# Reshaping a minibinder against a phage protein

The target was a phage protein, or possibly one domain of it. Its binding site ran along a helical stretch and extended onto a neighbouring helix, loop and strand, mixing hydrophobic side chains with polar ones.

Target sequence: MTLPENYRRVLNLIKVGADNPITGAEISLILKLEERSVQSIISSLITRYNVPIIGIRHGFNRGYFIPANKEELLGGAKAFYNQVQKEQERLSVLLNADLTSYKELLKGG

Starting minibinder, 70 residues: GITKEERRRMLEDLLESFEKKSREVFKFFENLIRIVKGDPEAVKELADMLSDLREQAEEIIERIRELIRQ

The predicted pose of the binder on its target:
Amino acid sequence: MTLPENYRRVLNLIKVGADNPITGAEISLILKLEERSVQSIISSLITRYNVPIIGIRHGFNRGYFIPANKEELLGGAKAFYNQVQKEQERLSVLLNADLTSYKELLKGG
Amino acid sequence: GITKEERRRMLEDLLESFEKKSREVFKFFENLIRIVKGDPEAVKELADMLSDLREQAEEIIERIRELIRQ
Repeated sequence: MTLPENYRRVLNLIKVGADNPITGAEISLILKLEERSVQSIISSLITRYNVPIIGIRHGFNRGYFIPANKEELLGGAKAFYNQVQKEQERLSVLLNADLTSYKELLKGG
Repeated sequence: GITKEERRRMLEDLLESFEKKSREVFKFFENLIRIVKGDPEAVKELADMLSDLREQAEEIIERIRELIRQ
């Protein structure tokens, strides 16, 4: 099975190894493609062509890479899981906090 | 001070935003599970992560809905 030209161009920019991520914005700039098109192509590479692309859209090390091995895939997934779990926990704390009682602390100086 | 209606709208926007983000996160893990489907131990590890995040997200969604009803 051969890839459409733009799919191949995108795939060629996605490197093996978690230390070498490339963002959708970088791919968009290099290939002169809209980011929306880049995201659509990567989604198709994953779902239709079964390319093992790991993508983190948010956070410090956002970007796309192909894991070099199963340990790298699970390690990347675990790191992302930990980040999301911490974000959800932080939100849960805020949602369960008394939104007004802290103001009494400010009155006392 | 914000009004009760402003607070409600803010919470509704938060709920919508959180639900959208949660669906993206769940899809990420579901895609990885599909990629490693031939490795039962990898599938289990990813499914446990997904299950934990999903359960926590459901608790957060319910809490936001409770706050909206106040």

The binder's first helix laid Phe18, Val25, Phe28, Phe29 and Leu32 across a target surface that included Ile54, Leu73, Phe80 and Leu91. Its second helix followed the target from Leu74 to Asn96. All structures and binding outcomes described here were predicted by computer, and none came from an experiment. Each mutant was built on and compared with the working design, meaning the best one up to that point.

1. The I35R variant, set against the starting design, was predicted to be a stronger binder. Ile35, late in the first helix, had rested on Pro52 in the target's loop. Arginine kept that contact and added a hydrogen bond to the backbone of target Asn50, suggesting that its long stem and polar tip both found a use. Elsewhere, binder Glu24 met target Thr47, binder Glu45 left target Leu74, and binder Lys21 neared the target's like-charged Arg57. I35R was carried forward.

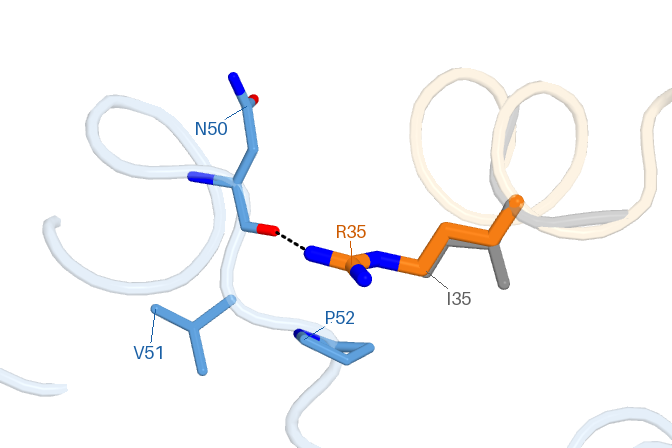
I35R beside target Asn50 and Pro52, with the old side chain in gray, the new one in orange and target residues in blue. Only one of the repeated predictions is pictured each time, with dashes for its possible hydrogen bonds; the text goes by what most predictions agree on, which may be fewer bonds.

2. Within the binder, the A57Q/I60M change left predicted affinity about the same. In the second helix, position 57 only grazed target Gln88 as either residue, while Met60 kept target Leu91 and traded Gln88 for Ser92. Binder Leu53 and Gln56 lost their hydrogen bonds to Gln88 at no evident net cost. Neither replacement was kept.

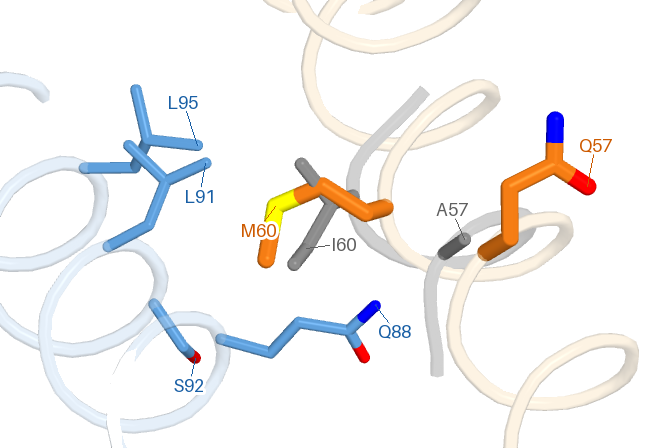
A57Q/I60M near target Gln88, Leu91, Ser92 and Leu95.

3. N31V was a predicted improvement. Asn31, in the first helix, had hydrogen-bonded to target Asn50 and the backbone of Ile46. Valine gave up those bonds and nestled against Asn50 and Pro52, so extra nonpolar surface may have been worth more here. Binder Leu32 also gained target Ala77, while binder Arg35 lost its bond to Asn50. Val31 joined the working design.

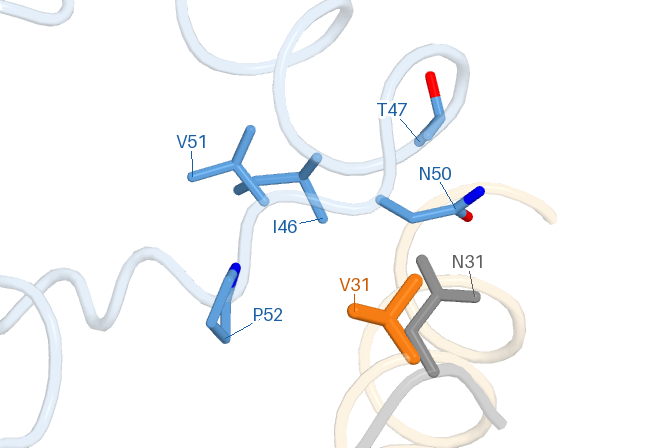
N31V among target Ile46, Asn50 and Pro52.

4. With L32K, the binder's engagement with the target was expected to be severely impaired. Leu32, in the first helix, had sat among target Pro52, Ile54, Leu73 and Ala77, and lysine retained only Leu73. The likely problem was placing a charge in hydrophobic surroundings, with little to replace the water it would shed. Leucine stayed.

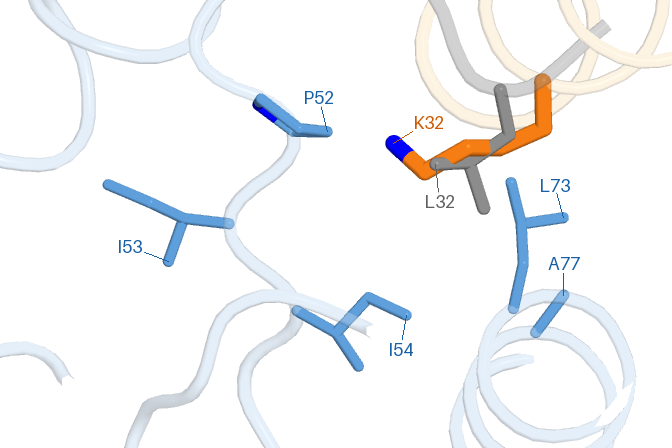
L32K with target Pro52, Ile54, Leu73 and Ala77.

5. For V31S, predicted affinity went down. Where valine had leaned on target Asn50 and Pro52, serine merely brushed Ile46. Binder Lys27 also lost target Thr47, and binder Leu32 lost Pro52 and Ala77. Serine probably offered too little hydrocarbon to sit well against the loop, and Val31 remained.

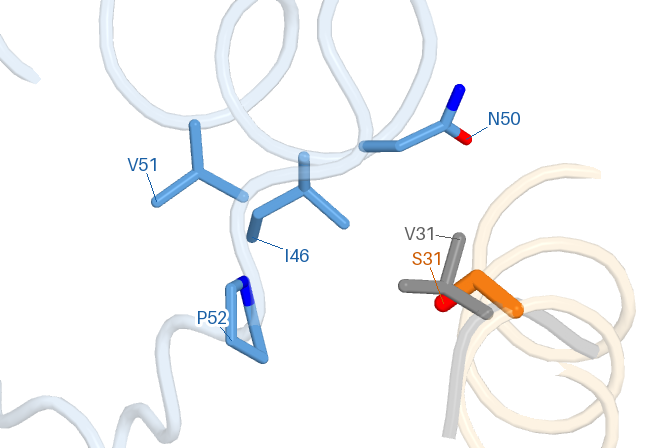
V31S near target Ile46, Asn50 and Pro52.

6. The E24Y/F28L variant was modelled as a stronger binder than the working design. In the first helix, Glu24 had hardly reached target Ser43 and Thr47, whereas tyrosine lay against Ser43, Ile46 and Phe80. One turn along, Leu28 kept phenylalanine's contacts with target Ile46 and Phe80 and exchanged Ile54 for Pro52. The new ring and its smaller neighbour may have covered this largely hydrophobic patch better, although their contributions could not be separated. Both were carried forward.

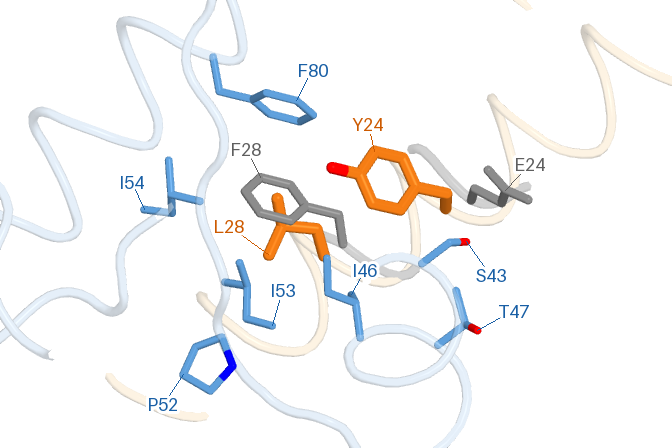
E24Y/F28L with target Ser43, Ile46, Pro52, Ile54 and Phe80.

7. The D39T/I60L change did not appreciably alter computed affinity. In the binder's connecting loop, Thr39 still touched target Lys70 but could not form aspartate's salt bridge. Leu60 added target Ser92 to Gln88 and Leu91, while binder Arg63 lost its hydrogen bond to the backbone of target Leu95. These effects may have been small or may have cancelled. The pair was not adopted.

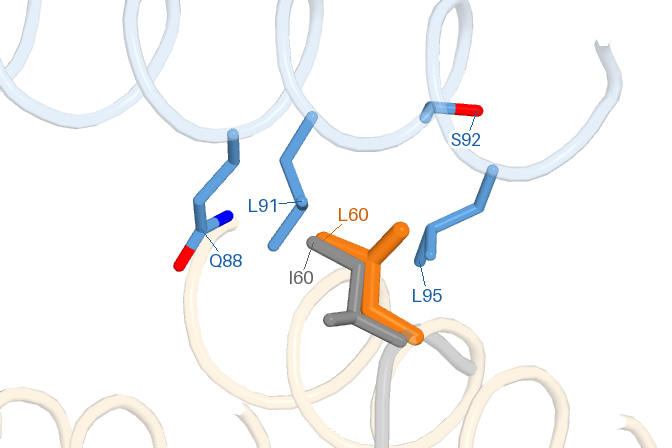
I60L beside target Gln88, Leu91, Ser92 and Leu95.

8. A57T was predicted to be a wash. Threonine formed a hydrogen bond to target Gln88, which alanine had scarcely touched, but binder Leu53 and Gln56 lost theirs to the same residue. Gln88 seemed simply to have changed partners. Ala57 stayed.

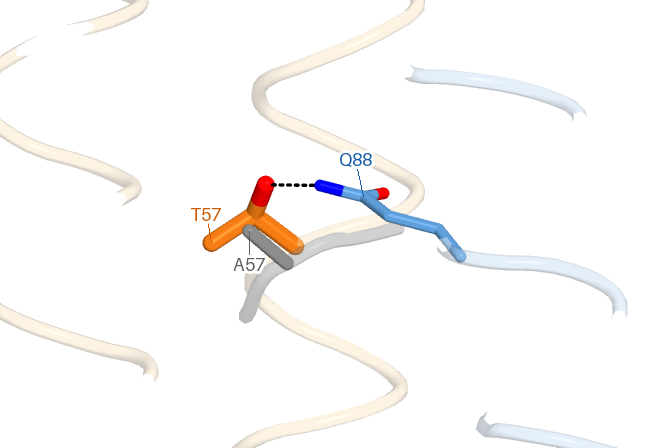
A57T next to target Gln88.

9. When the binder took on Q56L, its modelled engagement was preserved. Leucine still lay against target Gln88 from the second helix, though without glutamine's hydrogen bond. That bond probably offered little over bonding to water. The working design kept Gln56.

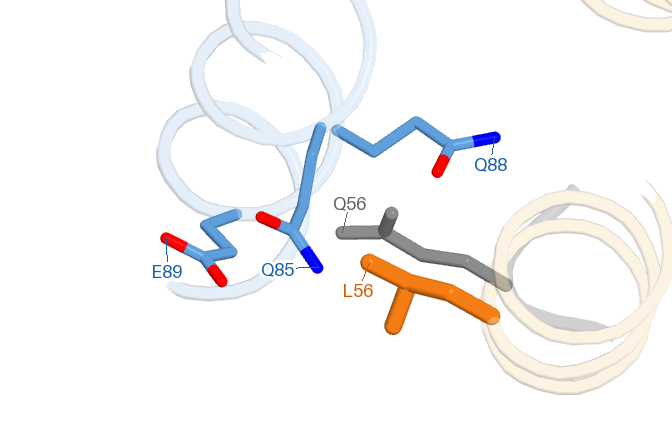
Q56L near target Gln85, Gln88 and Glu89.

10. For L14K/V31E, predicted affinity was essentially flat. Lys14, in the first helix, touched target Leu91 as leucine had. Glu31 kept target Asn50 but lost Pro52, and binder Leu32 slipped away from Pro52 and Ile54. The contacts did not explain why these losses were tolerated, though glutamate's stem does offer more hydrocarbon than serine or asparagine. Neither replacement was retained.

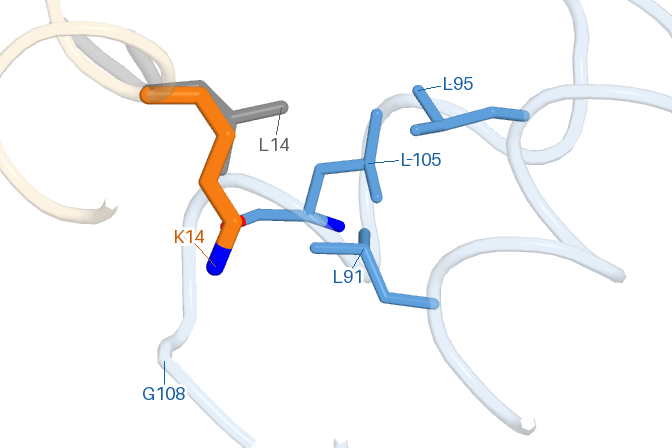
L14K with target Leu91, Leu95, Leu105 and Gly108.

11. L32A/Q56F was a large predicted setback. Ala32 reached only target Leu73, giving up Pro52 and Ile54. Phe56 lost glutamine's hydrogen bond but spread across target Gln88, Glu89 and Ser92, and binder Phe18 lost touch with Gln88. Given the earlier results at these positions, an underfilled space around residue 32 was the likelier cause, but neither replacement was tested alone. Both were dropped.

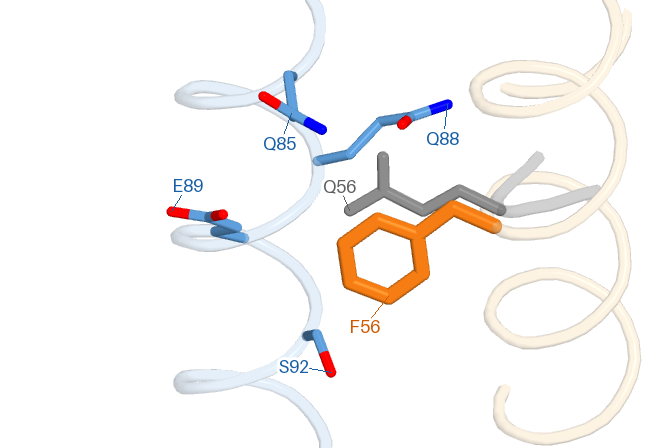
Q56F beside target Gln85, Gln88, Glu89 and Ser92.

12. The E62A change made no real difference to computed affinity. Neither glutamate nor alanine at this second-helix position made lasting contact with the target, which probably explained the result. Glu62 remained.

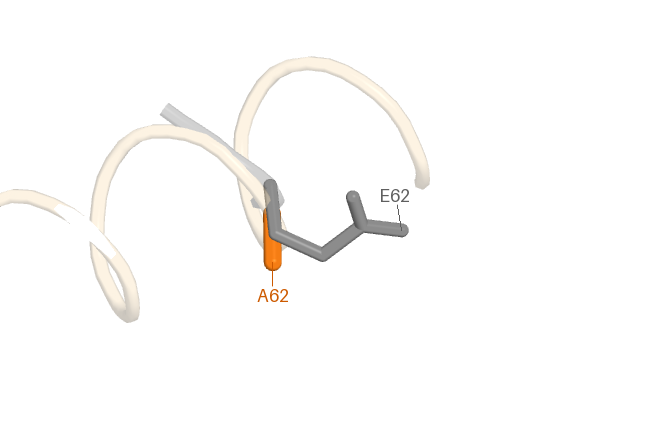
E62A, with no target residue near enough to show.

13. With L32N, engagement was expected to be impaired. Asparagine held on to target Leu73 but lost Pro52 and Ile54, and a new contact between binder Met49 and target Ala77 did not make up the difference. Asparagine branches much as leucine does, so the position appeared to need hydrophobic character as well as shape. Leu32 was retained.

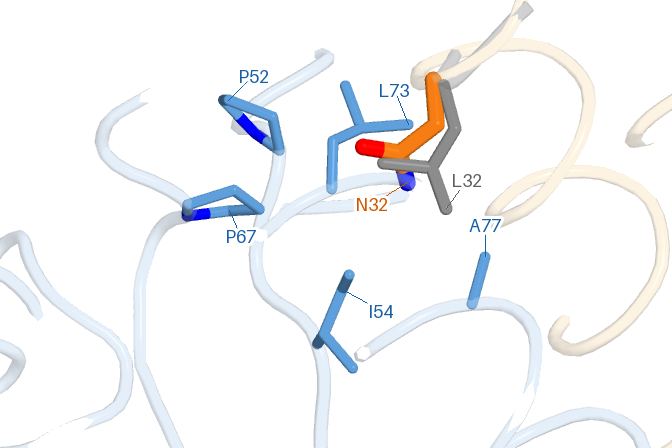
L32N among target Pro52, Ile54, Leu73 and Ala77.

14. The binder's predicted grip on the target was preserved with M49Q. Met49, in the second helix, had touched target Lys78 and Tyr81, and glutamine kept only Tyr81. A side chain of similar length lying against that ring was apparently enough. Met49 stayed.

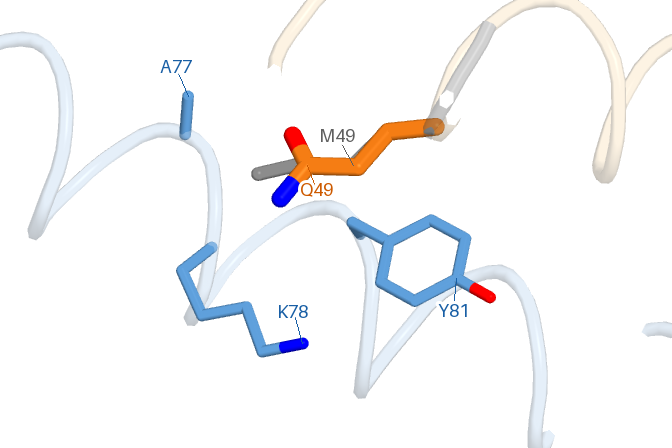
M49Q near target Ala77, Lys78 and Tyr81.

15. For R23A, computed affinity stayed about level. Arg23, in the first helix, had only skimmed target Thr47, and alanine made no consistent contact, so there was probably little to lose. The replacement was not kept.

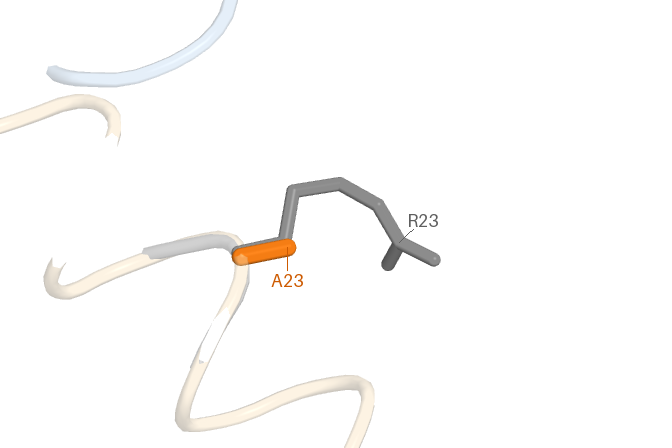
R23A, with no target residue within drawing distance.

16. The F18Y variant, set against the working design, was predicted to be an equivalent binder. The ring still rested on target Gln88 and Leu91, and its new hydroxyl hydrogen-bonded to Gln88 while binder Leu53 lost its backbone bond there. As with A57T, this looked like one bond traded for another. Phe18 remained.

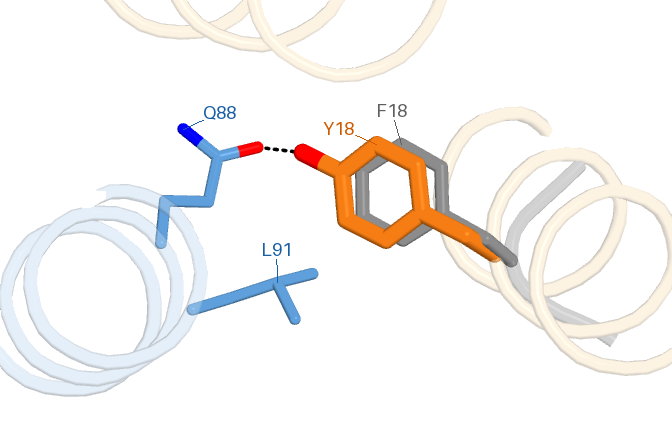
F18Y beside target Gln88 and Leu91.

The best design overall was mutant 6, which carried E24Y/F28L/N31V/I35R and was predicted to bind far better than the starting design, with a confidently modelled interface.

Final sequence: GITKEERRRMLEDLLESFEKKSRYVFKLFEVLIRRVKGDPEAVKELADMLSDLREQAEEIIERIRELIRQ

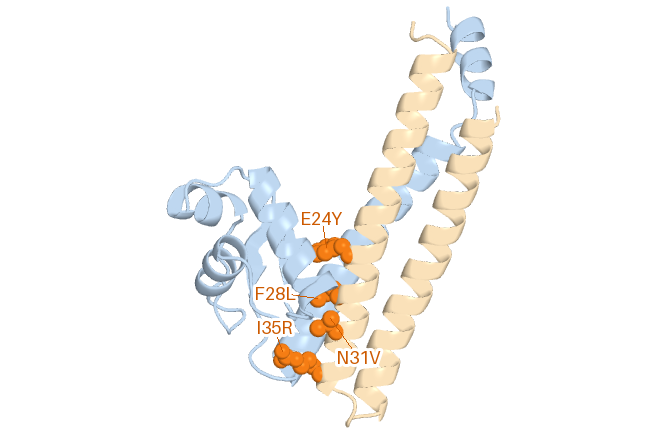
The final complex, with the target in pale blue, the binder in pale orange and the E24Y/F28L/N31V/I35R side chains as orange spheres.

Taken together, the predictions favored close, mostly nonpolar packing of the binder's first helix against target Ile46, Pro52, Ile54, Leu73 and Phe80. Leucine at binder position 32 was the clearest preference, since every mutant with a charged, polar or small residue there fared worse. Tyr24 and Leu28 were favored as a pair, along with arginine at 35 beside the target's loop. Position 31 did better with valine than with asparagine or serine, though glutamate was tolerated alongside L14K.

Binder Val25, Phe29, Val36, Leu46, Leu53, Ile64 and Leu67 supplied further hydrophobic contacts but were never varied. Positions 18, 49, 56, 57 and 60 accepted alternatives without predicted gain, and new hydrogen bonds to target Gln88 came at the expense of existing ones. The predictions therefore favored keeping that framework, covering the patch around target Ile46 and Pro52, and avoiding serine at 31 or any loss of hydrophobic bulk at 32.